Designing a nanobody against an IraD/Gp25-like protein

A binder at this site had to cover a largely helical surface where nonpolar side chains lay close to both acidic and basic ones. Burying nonpolar surface is generally favorable, but polar groups buried along with it need partners to replace the water they lose. The target was an IraD/Gp25-like domain-containing protein from Persephonella hydrogeniphila, and the binder was a 114-residue nanobody. Every structure and binding outcome described here was computed, not measured.

Target sequence: MMLKTEFQNLLEDINQSIDVILFTRKGEKIFEPEFGCGIWELLDRGIEQVPVLIASVYDALNKWEKRIRVDKVKINSFEPNTGQVSIEIYYTMRNNNERGIYRGNLS

Starting nanobody: QVQLVETGGGLVQPGGSLRLSCTASGFTVGDRAMTWYRQAPGKQRELVAVIFSGSDIANYTDSVRGRFTISRDNTKNMVYLQMNSLKPEDTAVYYCNVLYSSSWGQGTQVTVSS

Residues are numbered sequentially along each chain, without an antibody numbering scheme. In the starting model, the binder's framework residue Leu47 lay against target Pro51 and Val52. In the binder's CDR2 loop, Val50 touched target Ala55, Phe52 covered target Ala55 and Tyr58, Ser53 hydrogen-bonded to target Asp59, and Asn59 rested on target Pro51. In CDR3, Tyr100 met target Gly38 and Leu42 and made a backbone hydrogen bond to target Arg45.

Edits always refer to the binder. Each variant was built on and compared with the template, the best design up to that point.

Variant 1. With S53G/N59G in place, predicted binding fell. Both edits stripped side chains from CDR2, removing the hydroxyl that had reached target Asp59 and the group that had rested on target Pro51. The variant could not be placed reliably on the target. Either loss, or the added flexibility of two glycines, might have been responsible.

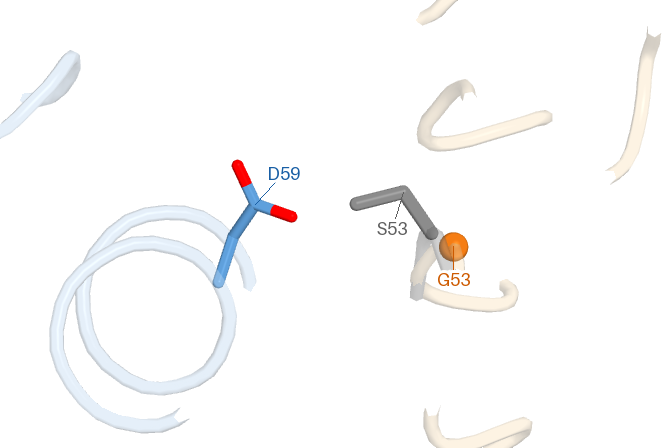
S53G near target Asp59, laid onto the template's pose, with the old side chain gray, the new one orange and target residues blue. Throughout, dashed lines are the polar contacts of just the one model drawn; the description keeps to bonds found in a majority of the models.

Variant 2. Once R32Y/A33K/Y100G was made, the binder was predicted to grip the target more loosely than the template did. Binder Arg32 and Ala33, in CDR1, had made no consistent contacts, whereas Tyr100 had covered target Gly38 and Leu42. No dependable pose emerged. Losing the ring may have mattered, as may fitting a long lysine where alanine had been.

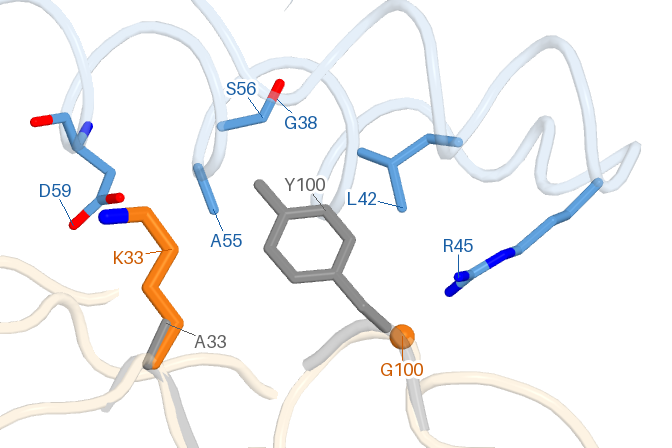
Y100G and A33K laid onto the template's pose, with target Gly38, Leu42, Arg45, Ala55, Ser56 and Asp59.

Variant 3. Put simply, S53P/N59I/Y100W made the modelled binder stick far less tightly. Proline could not offer the binder's Ser53 hydrogen bond to target Asp59, isoleucine put a branched group by target Pro51, and tryptophan enlarged the ring by target Leu42. With three contacts changed and the resulting pose uncertain, no single cause could be assigned.

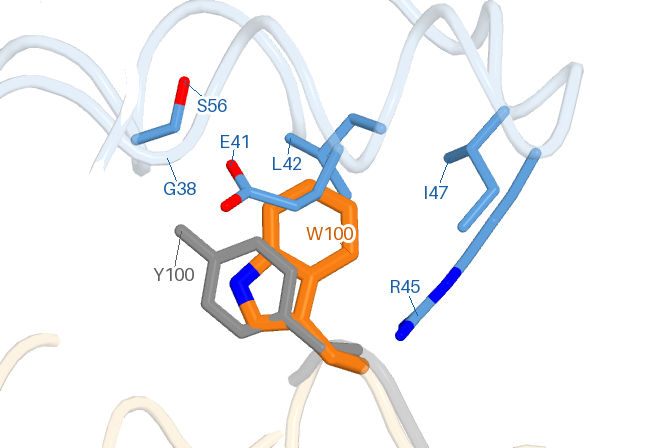
Y100W laid onto the template's pose, with target Gly38, Glu41, Leu42, Arg45, Ile47 and Ser56.

Variant 4. As a variant of the template, F52I/Y100D was a far stronger predicted binder. Binder Ile52 kept the contacts with target Ala55 and Tyr58. Binder Asp100 gave up target Gly38, retained Leu42 and the backbone bond to Arg45, and added a salt bridge to target Lys26. CDR1 also engaged: Ala33 made a backbone hydrogen bond to target Asp59, and Arg32 formed a salt bridge with it, although near the like charge of target Lys26. The new polar pairings plausibly outweighed a lost contact between binder Val50 and target Ala55. Both edits were carried into the new template.

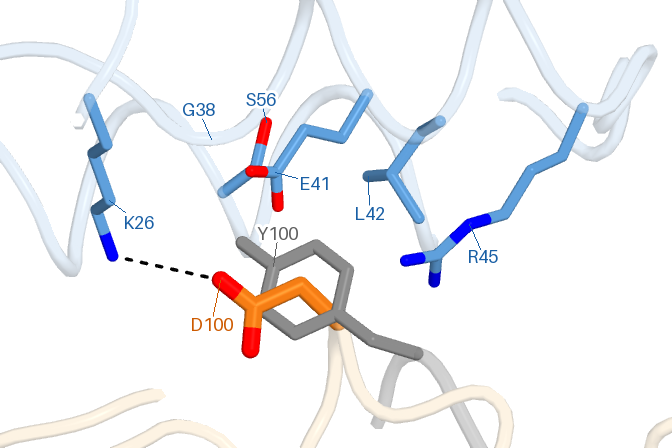
Y100D with target Lys26, Gly38, Glu41, Leu42, Arg45 and Ser56.

Variant 5. With A33S/D100R in place, predicted binding fell sharply. Binder Ala33, which had lain against target Ala55, gained a hydroxyl, and the charge paired with target Lys26 was reversed. Losing that salt bridge was a possible cost, but the model settled on no clear arrangement to show whether the arginine found another partner.

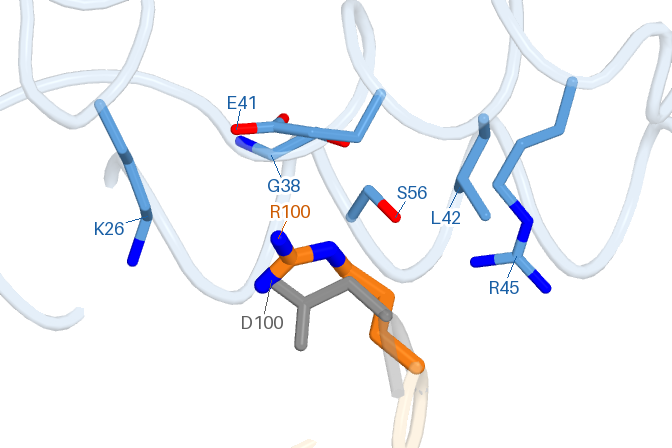
D100R with target Lys26, Gly38, Glu41, Leu42, Arg45 and Ser56.

Variant 6. Once I57K/D100R was made, the binder's expected grip was far looser than the template's. Binder Ile57, in CDR2, had no regular partner, so the one established contact directly altered was again at position 100. The pose was unresolved. This second result suggested that exchanging aspartate for arginine was unfavorable on this particular template.

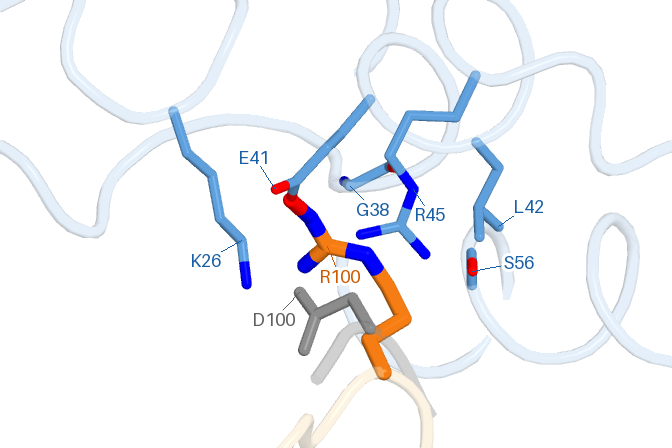
D100R among target Lys26, Gly38, Glu41, Leu42, Arg45 and Ser56.

Variant 7. In short, R32Y/L99F/D100G made the binder stick much less tightly in the prediction. The edits removed the charges that had paired with target Asp59 and Lys26. They also put a rigid ring at CDR3 position 99, where leucine had fitted against target Leu42, Val52, Ala55 and Ser56. No trustworthy pose remained to separate lost salt bridges from possible crowding.

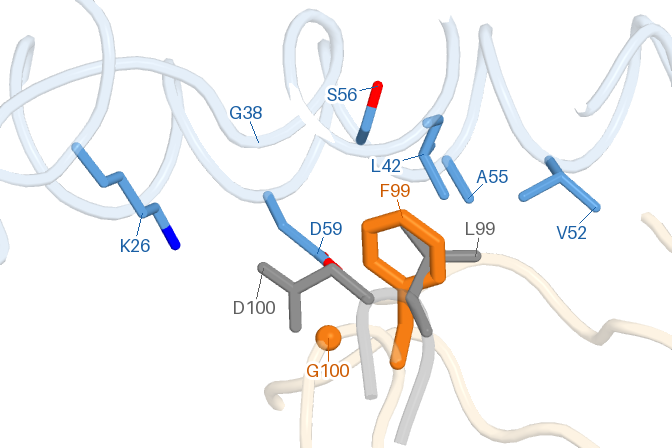
L99F and D100G with target Lys26, Gly38, Leu42, Val52, Ala55, Ser56 and Asp59.

Variant 8. Relative to the template, I52A/S55T/D100G was a far weaker predicted binder. Binder Ala52 still reached target Tyr58 but no longer Ala55, and Gly100 kept only the backbone bond to target Arg45. Binder Arg32 lost its salt bridge, and Ser53 lost a hydrogen bond to target Asn62. In return, binder Thr55 grazed target Asn62 and Ile57 met target Tyr58, apparently too little to compensate for the shortened side chains.

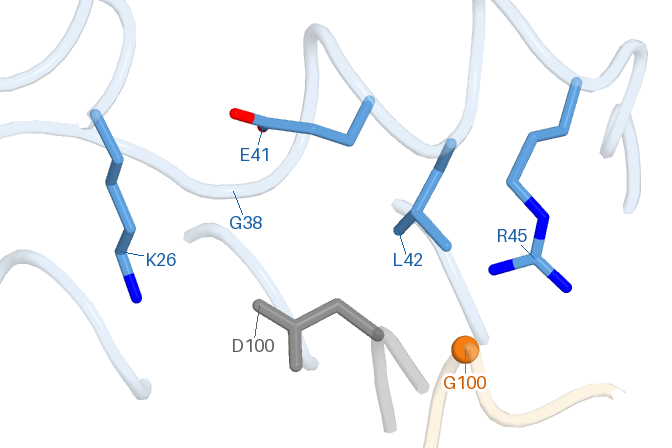
D100G with target Lys26, Gly38, Glu41, Leu42 and Arg45.

Variant 9. With A33V/D100E/S102A in place, computed binding dropped steeply. Glutamate preserved the charge that had paired with target Lys26 but lengthened its reach, while valine added bulk beside target Ala55 and Asp59. Binder Ser102 had only brushed target Arg45. No convincing pose was found, so keeping the charge was evidently insufficient in this combination.

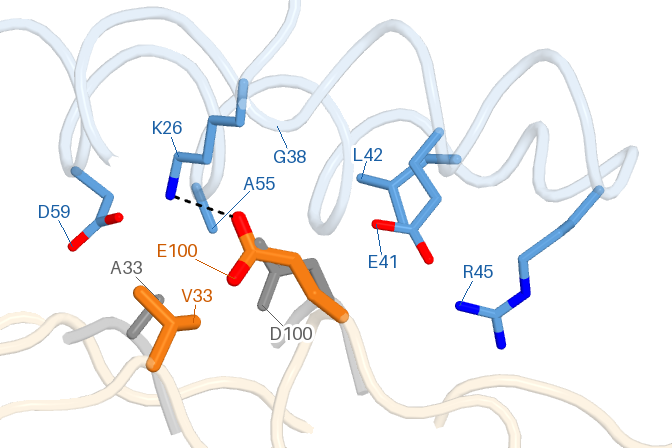
D100E and A33V with target Lys26, Gly38, Glu41, Leu42, Arg45, Ala55 and Asp59.

Variant 10. Once A33S/I52F/D100R was made, the binder was predicted to grip more tightly than the template did. Binder Ser33 kept alanine's contacts and added hydrogen bonds to target Asp59 and the backbone of target Ala55. Binder Phe52 spread across target Ile54, Ala55 and Tyr58, while Ser53 gained bonds to the backbone of target Tyr58 and Asp59. Binder Arg100 left target Leu42 and Arg45 for a salt bridge with Glu41, lying against target Lys26 despite their like charges. Binder Arg32 lost both its salt bridge and its closeness to Lys26. This design differed from variant 5 only at position 52, so phenylalanine made the difference in that background, perhaps by seating the neighboring loops better. All three edits entered the template.

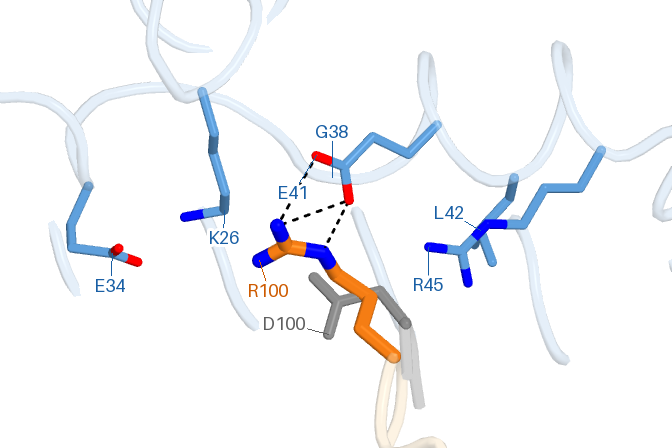
D100R with target Lys26, Glu34, Gly38, Glu41, Leu42 and Arg45.

Variant 11. Put simply, D31T/S33A made the modelled binder stick far less tightly. Binder Asp31 had made only glancing contact with target Asn62, whereas Ser33 had bonded to target Ala55 and Asp59. The variant's placement was uncertain. The missing hydroxyl seemed the likelier cause, although alanine had served in earlier templates and the edit was not tested alone.

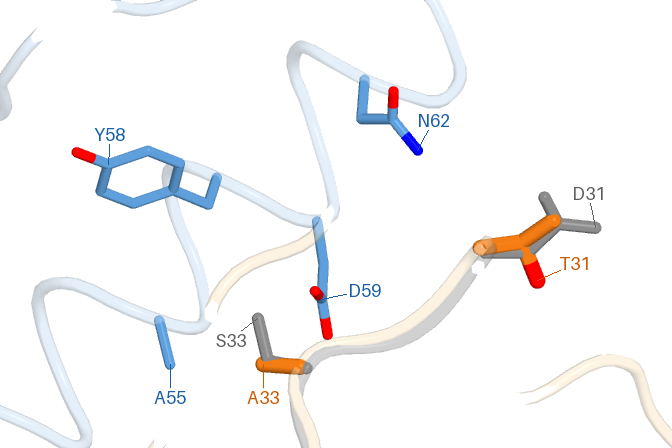
S33A and D31T laid onto the template's pose, with target Ala55, Tyr58, Asp59 and Asn62.

Variant 12. As a variant of the template, V50T/S53D/L99F was expected to be a much weaker binder. Aspartate replaced binder Ser53 next to target Asp59, exchanging a hydrogen-bond donor for a probable repulsion. Threonine added polarity near target Pro51, and phenylalanine added bulk near target Ala55 and Ser56. Without a reliable pose, these explanations remained inferences.

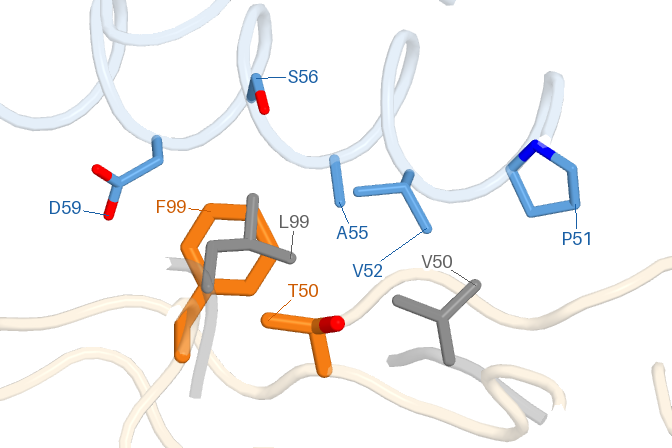
L99F and V50T with target Pro51, Val52, Ala55, Ser56 and Asp59.

Variant 13. With S33A/S53N/G54D in place, predicted binding fell greatly, and no pose was well supported. Both binder serines that had bonded to target Asp59 were gone. Asparagine can donate hydrogen bonds but may have been too large at position 53. Replacing binder Gly54, which had skimmed target Asn62, also brought another acid toward the same helix.

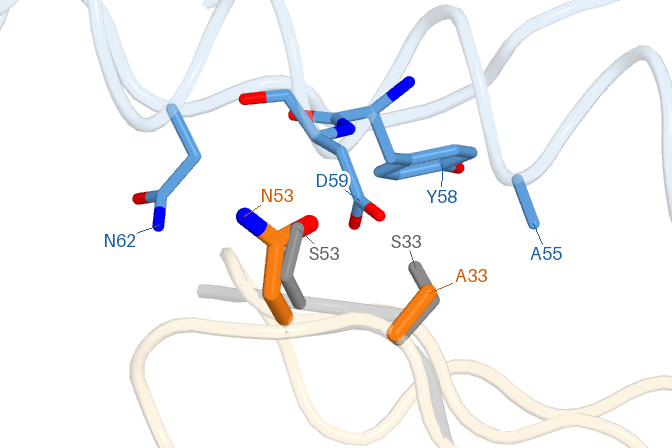
S53N and S33A laid onto the template's pose, with target Ala55, Tyr58, Asp59 and Asn62.

Variant 14. Once V50I/S53I/R100N was made, the computed grip was far looser than the template's. Binder Ile50 sat more fully on target Pro51 and Ala55, and Ile53 touched target Tyr58, Asp59 and Asn62, but without serine's hydrogen bonds. Binder Ser33 lost its hold on target Ala55, and Asn100 met target Leu42 in place of the Glu41 salt bridge. Extra nonpolar contact apparently could not replace the polar bonds.

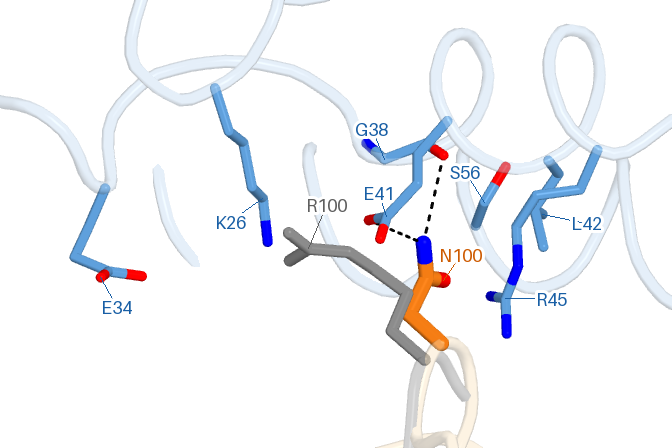
R100N with target Lys26, Glu34, Gly38, Glu41, Leu42, Arg45 and Ser56.

Variant 15. In short, F52K/G54K/S55I made the binder stick far less tightly in the model. Lysine replaced the ring covering target Ile54, Ala55 and Tyr58, and two small CDR2 residues at the edge of the interface grew larger. The pose could not be established. A charged side chain probably suited that nonpolar patch poorly.

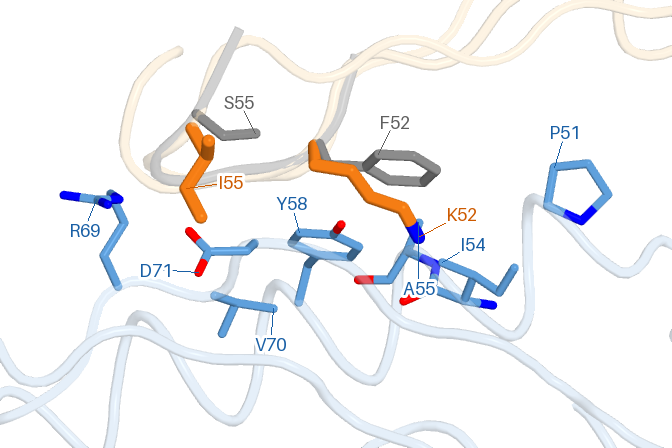
F52K and S55I laid onto the template's pose, with target Pro51, Ile54, Ala55, Tyr58, Arg69, Val70 and Asp71.

Variant 16. Compared with the template, D31N/I57L was a weaker predicted binder. Binder Asn31 grazed target Asn62 just as aspartate had, while Leu57 lay against target Tyr58 instead of the strand residue Asp71. These modest contact changes did not clearly explain the decline.

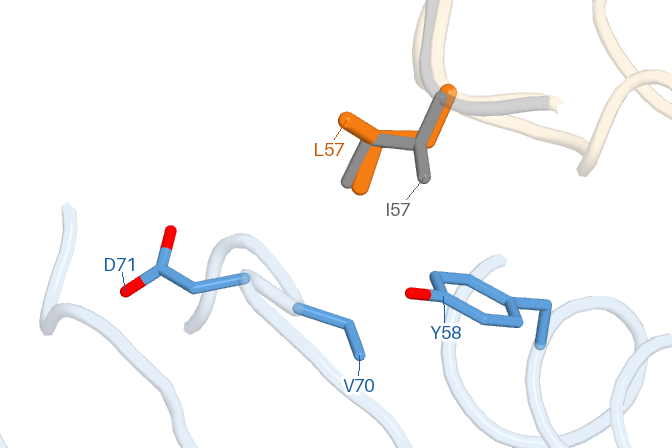
I57L with target Tyr58, Val70 and Asp71.

Variant 17. With F52G/L99I in place, expected binding fell heavily, leaving no credible pose. Glycine removed all side-chain cover from target Ile54, Ala55 and Tyr58, and isoleucine moved the branch point of the side chain facing target Ala55 and Ser56. The first was the more drastic change, though neither was isolated.

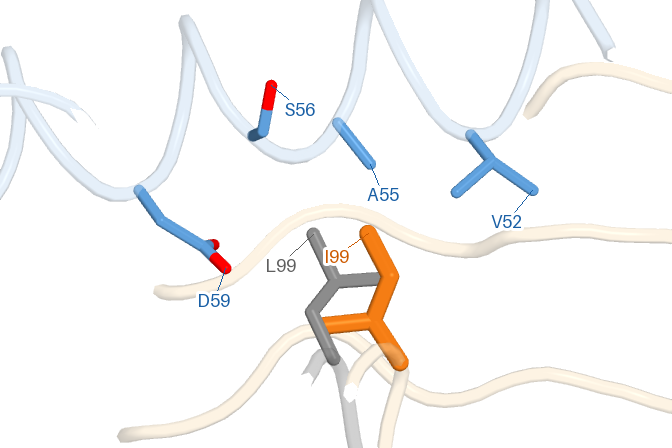
L99I with target Val52, Ala55, Ser56 and Asp59.

Variant 18. Once I57K/R100Y was made, the binder was predicted to grip about as tightly as the template did. Binder Lys57 touched target Asp71 as isoleucine had, without forming a salt bridge. Binder Tyr100 exchanged the Glu41 salt bridge and the nearness to Lys26 for contact with target Gly38, Leu42 and Ser56, possibly an even trade. The template was retained.

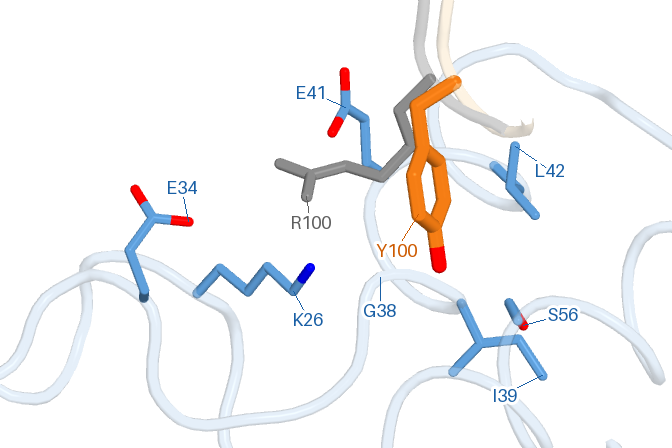
R100Y with target Lys26, Glu34, Gly38, Ile39, Glu41, Leu42 and Ser56.

The best design overall was variant 10, with a confidently modelled interface and far better predicted binding than the start. Because Phe52 had been restored, its net edits were just A33S/Y100R. Variant 18 matched it with the original Tyr100, which pointed to Ser33 as an important part of the gain, though Lys57 prevented a clean comparison.

Final nanobody: QVQLVETGGGLVQPGGSLRLSCTASGFTVGDRSMTWYRQAPGKQRELVAVIFSGSDIANYTDSVRGRFTISRDNTKNMVYLQMNSLKPEDTAVYYCNVLRSSSWGQGTQVTVSS

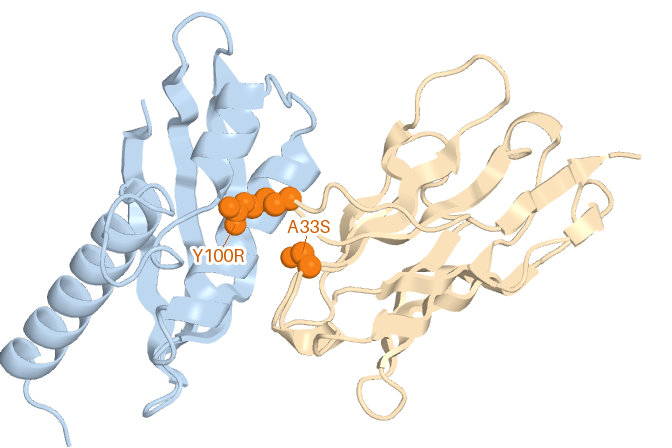
The final complex, with the target pale blue, the binder pale orange and side chains that differ from the start as orange spheres.

The predictions favored a binder that combined small hydrogen-bond donors with nonpolar cover along one target helix. Serines at binder positions 33 and 53 engaged target Asp59 and the nearby backbone. Binder position 52 needed a substantial hydrophobic side chain over target Ala55 and Tyr58: isoleucine served alongside Asp100, but phenylalanine was preferred with Ser33 and Arg100. Binder Leu99 covered target Ala55 and Ser56, Leu47 and Asn59 met target Pro51, and Ile57 touched target Asp71. Binder position 100 had several options that depended on the rest of the design: aspartate toward target Lys26, arginine toward Glu41, or tyrosine over Gly38 and Leu42.

The predictions disfavored variants with bulky residues at binder position 33, any tested replacement of Ser53 or Leu99, a tiny or charged residue at 52, or glycine at 100. Each of these came with other edits, so they were warnings about combinations more than verdicts on single residues.